Researcher: The target is a PadR-like family transcriptional regulator from Clostridium.

Target sequence: MSIKDFIPMSETAYYILLSLTEERHGYAVMQYVSKLTNERINLGPGTLYGTLSKLEKTDLVMITKQENKRKYYKITEQGEEVLEAEIQRIEELYTNGREVFSNGRK

Starting nanobody, numbered sequentially along the chain: QVQLVESGGGLVRTGGSLRLSCAASGSSIRFSPIKWYRQAPGLQREWIATIGRLGGKKYASSVEGRFTGSRENEETVYLYLNNLEPEDTAVYYCEVYNNYRQVSYWGQGTQVTVSS

Structure prediction before any mutation:
């Protein structure tokens, strides 16, 4: 599968993948995303684990260990490439938006 | 649109040191691997270092132990050149690959000249 098959990402998938640039269990992912977005995004367990399952199935994240009933996840090399491409896509959107508003606002 | 500018090159004697910088404008390079290449006169461009997005570093055998890369901030990386030899004389380039657009961005290069 190419990078194009994975982008654009949903906002939820993006933040979950971003949180997994470090190894985390699911509850820690919810806490990290909430903190990063100043509580704008508060993931529920259904959305979280449904998204983690999809990311694992497509090899963007992997389960690294299971301890005390907790699965730990981390981004894969393919996941890092997808995340990088998505960030680059968002940057293009932002930059073009800023240019249009800068030129048209005055 | 990212623009890259290398700087820090110059004339130095054998055994000397230089610090090269690669500065991005118009875009952050914090999440992109940065690659360093060099091209001596009449030769093909040679990869010499990769500075990973998370700080991991790889070097060509010809420079390992003498060259060290680091990230300064979201827009700038450095390559420290130590124990320079005349064979290190080249134009040094940094490169960023945009995975979304599938295109490489290059700087114009900075000349390093090592005199005997």
């Amino acid at each position: 599968m190419s990078i194009k098959d994975f982008i654009p990402m949903s906002e939820t998938a993006y933040y979950i993948l971003l949180s997994l640039t470090e190894e985390r269990h699911g509850y820690a992912v919810m806490q990290y995303v909430s903190k990063l977005t100043n509580e704008r995004i508060n993931l529920g367990p259904g959305t979280l684990y449904g998204t983690l399952s999809k990311l694992e199935k497509t090899d963007l994240v992997m389960i690294t260990k299971q301890e005390n009933k907790r699965k730990y996840y981390k981004i894969t090399e393919q996941g890092e490439e997808v995340l990088e491409a998505e960030i680059q896509r968002i940057e293009e959107l932002y930059t073009n938006g800023r240019e249009v508003f800068s030129n048209g606002r005055k | 649109q990212v623009q890259l500018v290398e700087s820090g090159g110059g004339l130095v004697r054998t055994g000397g040191s230089l610090r090269l910088s690669c500065a991005a404008s118009g875009s952050s390079i914090r999440f992109s691997p940065i690659k360093w290449y060099r091209q001596a006169p009449g030769l093909q461009r040679e990869w010499i270092a990769t500075i990973g997005r998370l700080g991991g570093k790889k070097y060509a055998s010809s420079v390992e132990g003498r060259f060290t890369g680091s990230r300064e901030n979201e827009e700038t990386v450095y390559l420290y050149l130590n124990n320079l030899e005349p064979e290190d004389t080249a134009v040094y380039y940094c490169e960023v690959y945009n995975n979304y657009r599938q295109v490489s961005y290059w700087g114009q290069g900075t000349q390093v000249t090592v005199s005997s």

Modeller: Every structure and binding outcome here is computed, not measured.

Researcher: Take F31Y, N99R and Y100Q. The binder's Phe31 rests on the target's Ile87, Asn99 hydrogen-bonds to its Glu84, and Tyr100 lies against its Ile7, Ala85, Gln88 and Arg89. Is my colleague right to expect weaker binding?

Modeller: Yes, predicted binding falls, and the mutant has no reliable placement. Glutamine may cover that patch less well than an aromatic ring, but the three mutations can't be separated.

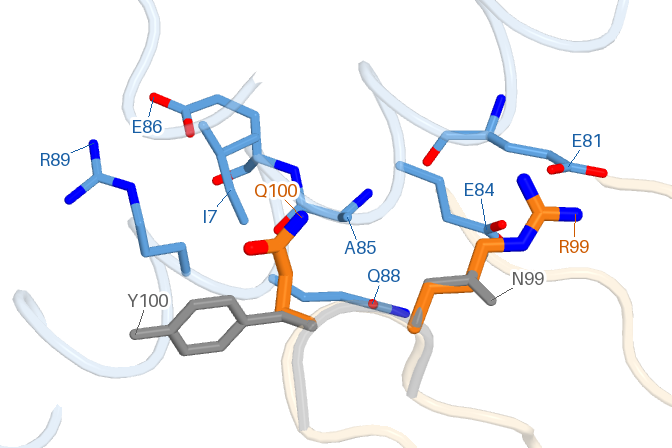
Y100Q and N99R, overlaid on the earlier pose near target Ile7, Glu84 and Gln88, with old side chains gray, new ones orange and target residues blue. Here and below, any dashes link polar atoms that lie close in one sampled model; only those that persist from model to model count as bonds in the text.

Researcher: Pro33 in CDR1 only grazes the target's Glu84. Does P33R cost any predicted binding?

Modeller: No, it gains, and becomes the incumbent. Arg33 comes within reach of the target's Glu77, Glu81 and Glu84. The contacts are light, but positive charge probably suits this acidic helix.

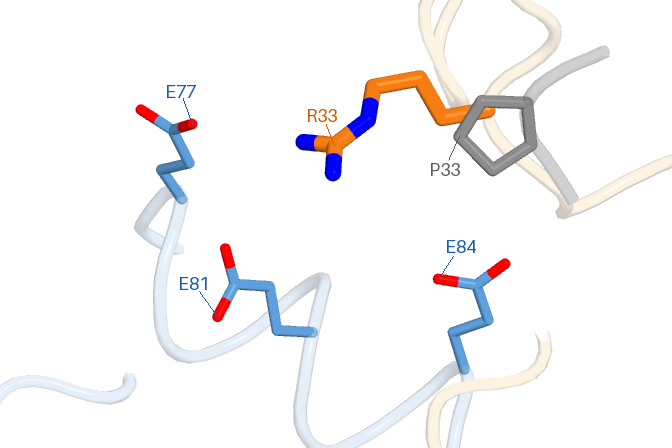
P33R beside target Glu77, Glu81 and Glu84.

Researcher: Gly26 skims the target's Glu91, and Tyr100 fills its patch. True or false: G26V with Y100R weakens modelled binding.

Modeller: True, greatly, and no dependable pose emerges. Arginine would replace the ring with a like charge beside the target's Arg89, though the valine could also matter.

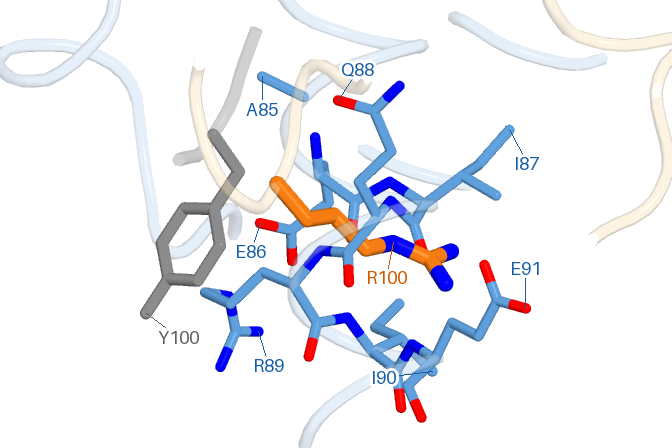
Y100R overlaid on the earlier pose near target Ala85, Gln88 and Arg89.

Researcher: Asn99 in CDR3 touches the target's Ile3 and Ala85, and hydrogen-bonds to Glu84, Gln88 and the Glu81 backbone. My colleague expects N99Y to bind more poorly. Do you?

Modeller: Yes, that is the prediction. Tyr99 lies against the same residues and keeps its backbone bond to Gln88, but loses the bonds to Glu81 and Glu84. Bulk apparently can't replace them.

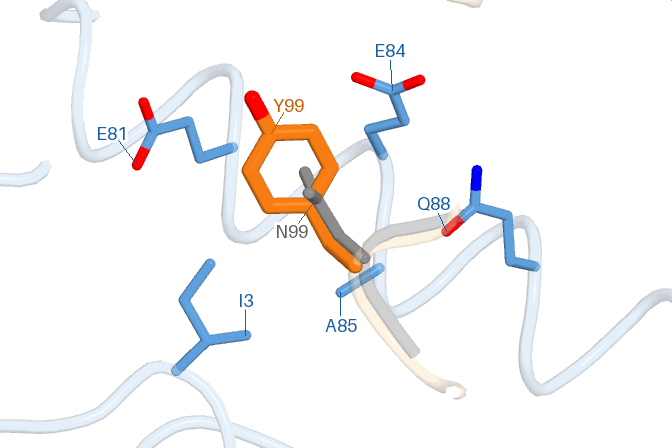
N99Y among target Ile3, Glu81, Glu84 and Ala85.

Researcher: Next are L54M, N99W and R101K. Leu54 sits against the target's Thr21 and Glu80, Asn99 makes those hydrogen bonds, and Arg101 forms a salt bridge with its Glu92. Is there a predicted cost?

Modeller: Yes, a large one, leaving the pose uncertain. Lysine keeps the charge and methionine stays hydrophobic, so I suspect tryptophan, given tyrosine's result there, though nothing isolates it.

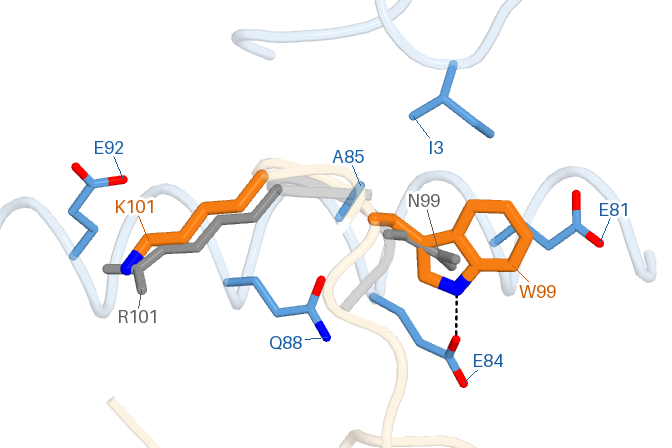
N99W and R101K near target Glu84, Gln88 and Glu92.

Researcher: True or false: L54I and Y100N, changing the leucine against the target's Thr21 and the ring against its Ile7 and Arg89, lower predicted binding.

Modeller: True, sharply, with no trustworthy complex. Asparagine is probably too small and polar to cover the tyrosine's patch, although isoleucine's different branching may contribute.

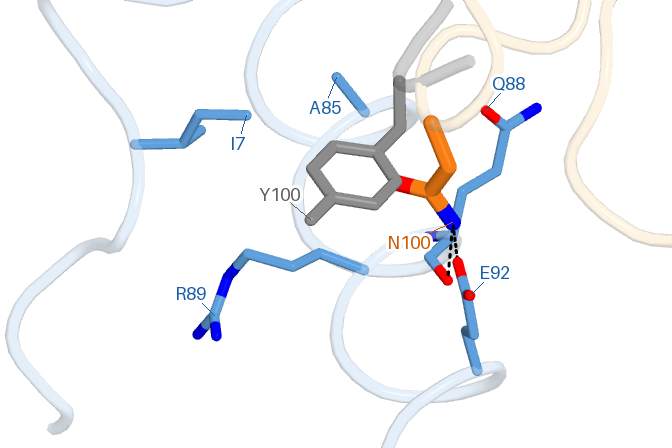
Y100N near target Ile7, Ala85, Gln88 and Arg89.

Researcher: Ser27 hydrogen-bonds to the target's Glu91, and Leu54 covers its Thr21 and Glu80. My colleague expects S27N with L54G to fall behind the incumbent. Is that so?

Modeller: Yes, it is modelled as weaker, and its placement is unclear. Glycine offers no side chain to bury, and asparagine may not reproduce serine's bond.

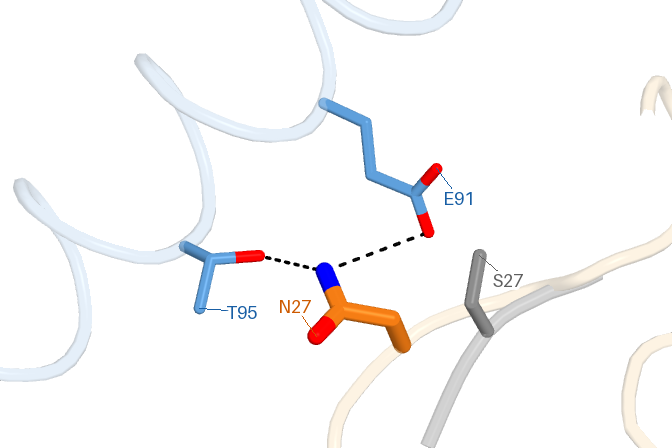
S27N near target Glu91 and Thr95.

Researcher: Phe31 now rests on the target's Leu83, Glu84 and Ile87, Ser32 brushes its Glu84 and Gln88, and Leu54 meets its Thr21 and Glu80. Do F31S, S32T and L54V cost predicted binding?

Modeller: Yes, some is lost. Val54 keeps the leucine's partners and Thr32 leans on Glu84, but Ser31 hardly reaches the target, which may leave Leu83 and Ile87 uncovered. The binder's Lys58 gains a salt bridge to target Glu77, while Ser27 loses its hydrogen bond.

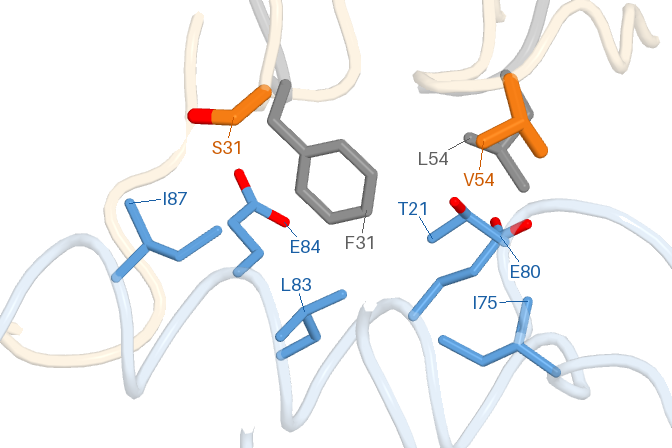
F31S and L54V near target Thr21, Glu80, Leu83 and Ile87.

Researcher: Gly55 in CDR2 has no lasting contact. True or false: G55H makes a weaker binder in the prediction.

Modeller: False; predicted binding barely shifts, and the incumbent stays. His55 lies along the target's Ile75, Thr76 and Glu77 and hydrogen-bonds to Glu80. However, the binder's Arg53 stops packing against Glu80, Glu81 and Glu84, so gains and losses may cancel.

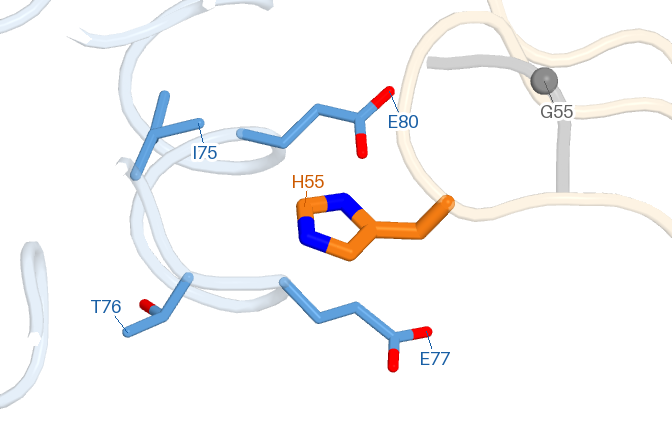
G55H near target Ile75, Thr76, Glu77 and Glu80, with the old binder overlaid on the new pose.

Researcher: Asn98 rests against the target's Gln88. Is my colleague right to expect poorer binding from N98T?

Modeller: Yes, far poorer in the model, with no credible pose. That modest contact doesn't explain so large a drop. Perhaps asparagine shapes CDR3 in a way that branched threonine cannot.

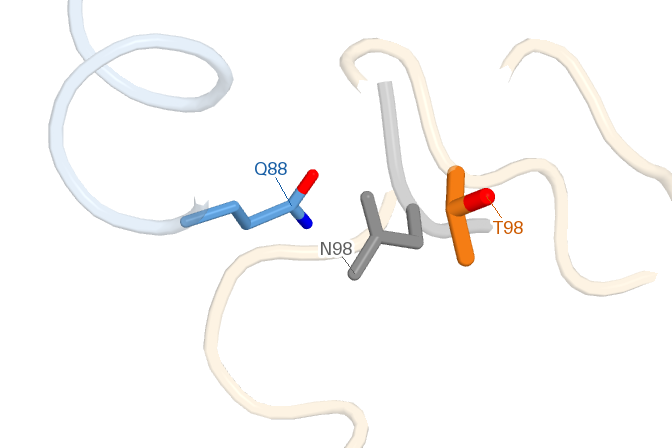
N98T beside target Gln88.

Researcher: Gly26 skims the target's Glu91, and Arg33 hovers by its Glu77, Glu81 and Glu84. Do G26A and R33H cost anything in the prediction?

Modeller: Yes, binding is lost. Ala26 makes no stable contact, and His33 only grazes Glu84. Binder Ser32 gains a hydrogen bond to target Gln88, but Arg53 loses packing. Shorter, mostly neutral histidine plausibly serves the glutamates less well.

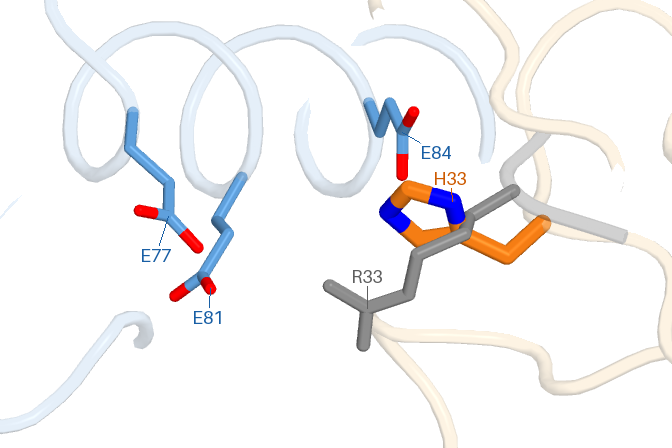
R33H beside target Glu77, Glu81 and Glu84.

Researcher: Ser27 bonds to the target's Glu91, Tyr97 brushes its Glu84 and Gln88, and Arg101 pairs with its Glu92. True or false: S27A, Y97E and R101L weaken predicted binding.

Modeller: True, severely, and the pose is unresolved. Together they remove a hydroxyl and a salt-bridge partner and add negative charge near an acidic surface. Any of these could hurt.

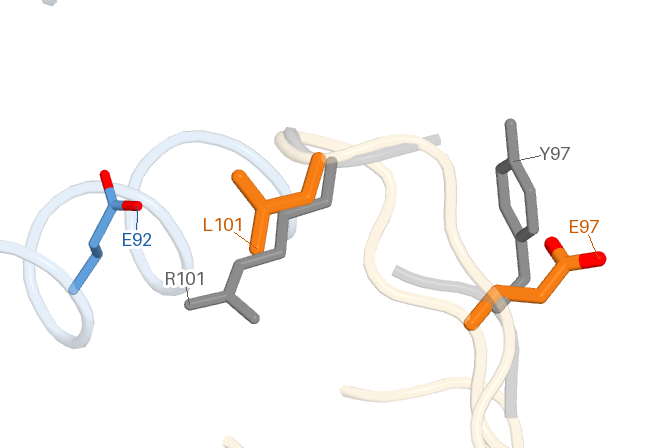
Y97E and R101L, shown with target Glu92.

Researcher: Ser32 lightly touches the target's Glu84 and Gln88. My colleague expects S32N to bind more poorly. Your opinion?

Modeller: The prediction agrees. Asn32 touches the same residues just as lightly. The binder's Arg53 and Asn99 gain polar contacts with target Glu81, while Asn99 leaves Ile3. These shifts don't clearly explain the loss.

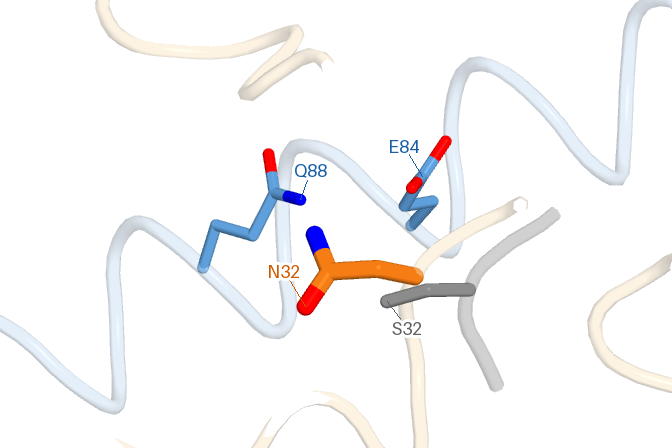
S32N beside target Glu84 and Gln88.

Researcher: Leu54 covers the target's Thr21 and Glu80, and Asn99 reaches from its Ile3 to Glu81 and Glu84. Is there a modelled cost to L54T with N99S?

Modeller: Yes, it comes out weaker. Thr54 keeps Glu80 but loses Thr21. Ser99 still bonds to Glu84 and Gln88, but misses Ile3 and Glu81. Both side chains may simply be too short.

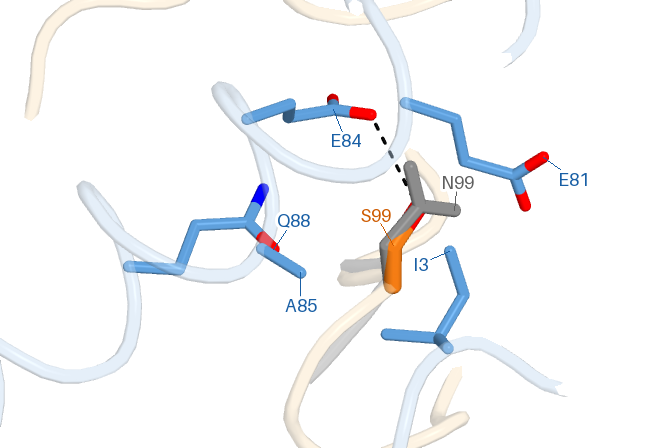
N99S near target Ile3, Glu81, Glu84 and Gln88.

Researcher: Gly26 and Ser27 face the target's Glu91, and Phe31 covers its Leu83 and Ile87. True or false: G26E, S27V and F31L reduce predicted binding.

Modeller: True, by a wide margin, with no settled pose. Glu26 could repel Glu91, valine cannot make serine's side-chain bond, and leucine offers less surface than the ring.

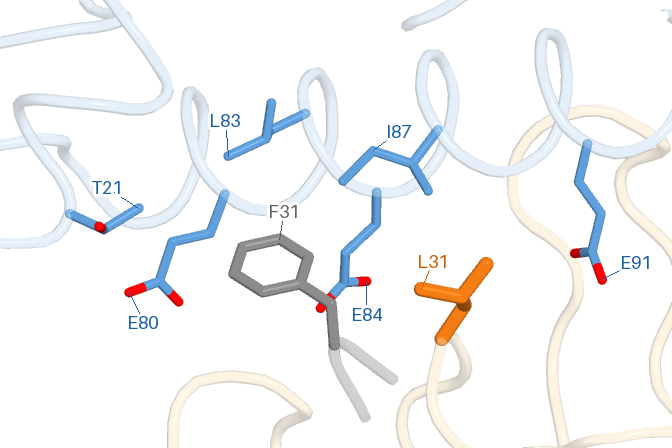
F31L near target Leu83, Glu84 and Ile87.

Researcher: Consider G26L, R53Y and N98D. Gly26 skims the target's Glu91, Arg53 lies along its Glu80 and Glu81 and pairs with Glu84, and Asn98 meets its Gln88. Is my colleague right to expect a drop?

Modeller: Yes, a steep one is predicted, without a reliable pose. Position 98 has already proved sensitive, and aspartate adds negative charge, but the other mutations may share the blame.

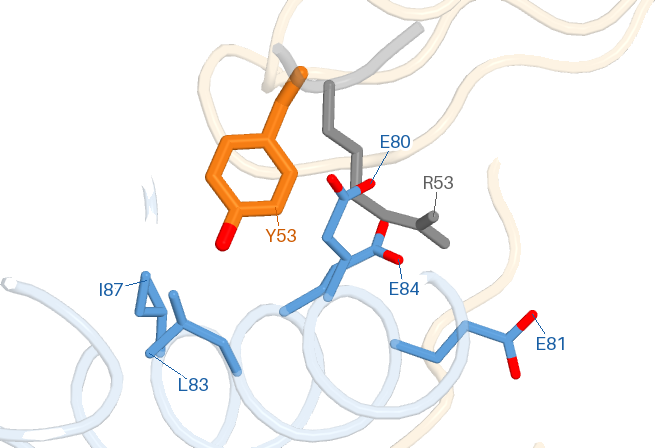
R53Y near target Glu80, Glu81 and Glu84.

Researcher: Ser32 brushes the target's Glu84 and Gln88, while Gly52 and Gly55 make no lasting contact. Do S32Y, G52T and G55H cost predicted binding?

Modeller: No, they gain, giving a new incumbent. Tyr32 rests on the target's Gln88, Thr52 grazes Glu80, and His55 hydrogen-bonds to Glu80 and the Ile75 backbone. Binder Arg33 now forms a salt bridge with Glu84, and the Phe31 backbone bonds to Gln88, though Ser27 loses its bond and Arg53 some packing. G55H alone was neutral, so the gain probably needs at least one of its companions.

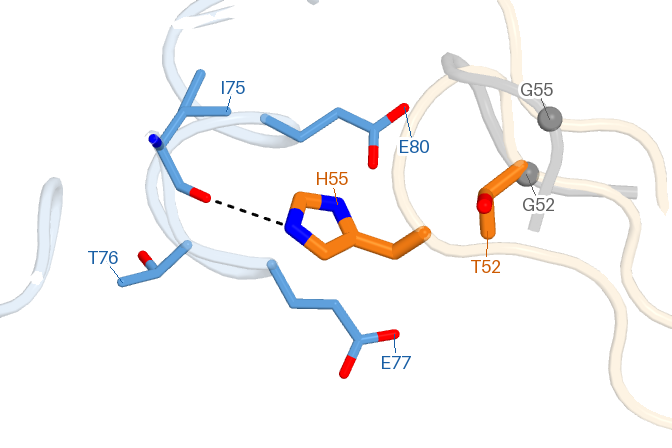
G55H and G52T near target Ile75, Glu77 and Glu80, with the old binder overlaid on the new pose.

Researcher: Arg53 now bonds to the target's Glu80 through its backbone, and Gln102 has no regular contact. True or false: R53L with Q102E weakens modelled binding.

Modeller: False, it strengthens, and this mutant becomes the incumbent. Leu53 nestles against the target's Glu80, Leu83 and Glu84, with backbone bonds to both glutamates, while Glu102 just reaches its Lys4. Binder Tyr32 gains a hydrogen bond to Glu91 and Thr52 one to Glu80, as His55 withdraws from Ile75 and Thr76. Leucine's hydrophobic fit is a plausible cause, though untested alone.

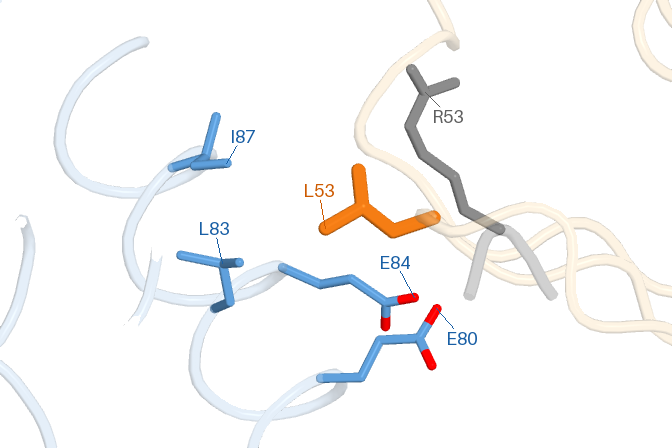
R53L near target Glu80, Leu83, Glu84 and Ile87.

Researcher: Arg33 forms salt bridges with the target's Glu81 and Glu84, Tyr100 covers its Ile7 patch, and Arg101 pairs with its Glu92. My colleague expects R33H, Y100G and R101W to bind more poorly. Do you?

Modeller: Yes, far more poorly in the prediction, and the pose is doubtful. Losing both arginines and the ring probably removes electrostatic attraction and packing together.

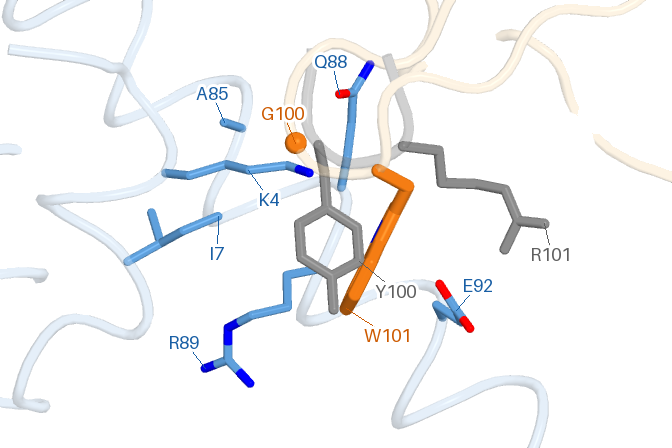
Y100G and R101W near target Ile7, Gln88, Arg89 and Glu92.

Researcher: Which design is best overall?

Modeller: The one carrying S32Y, P33R, G52T, R53L, G55H and Q102E. It is predicted to bind far better than the start, with a moderately confident interface.

Its sequence: QVQLVESGGGLVRTGGSLRLSCAASGSSIRFYRIKWYRQAPGLQREWIATITLLHGKKYASSVEGRFTGSRENEETVYLYLNNLEPEDTAVYYCEVYNNYREVSYWGQGTQVTVSS

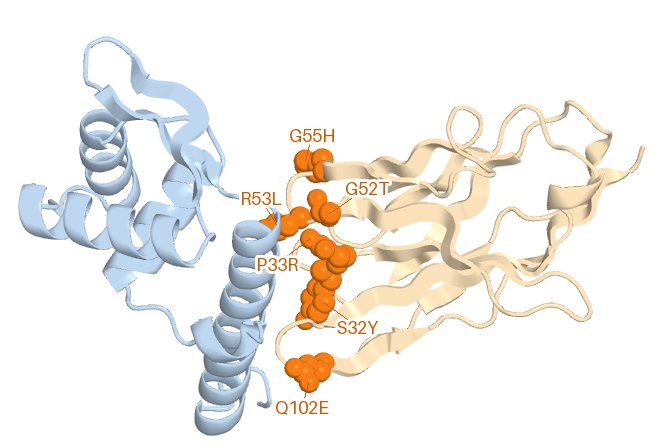
The final complex, with the target pale blue, the binder pale orange and side chains that differ from the start as orange spheres.

Researcher: What does this target want from a binder?

Modeller: The predictions favor pairing charges with its acidic helix while covering the nonpolar surface in between. Binder Arg33 meets target Glu81 and Glu84, Lys58 meets Glu77, and Arg101 meets Glu92. Hydrophobic side chains suit binder positions 31, 53 and 54, against target Ile87, Leu83 and Thr21 respectively. Binder Tyr32 and Thr52 offer hydroxyls for target Glu91 and Glu80. In CDR3, the favored set is Asn98 against the target's Gln88, Asn99 bonding to its Glu84, and Tyr100 spanning its Ile7, Ala85, Gln88 and Arg89.

The predictions argue against threonine at 98, tyrosine at 99 and asparagine at 32, each unfavorable alone. Replacing Tyr100, shortening Leu54 or removing the arginines at 33 and 101 also looks risky, though that evidence comes from combined mutations.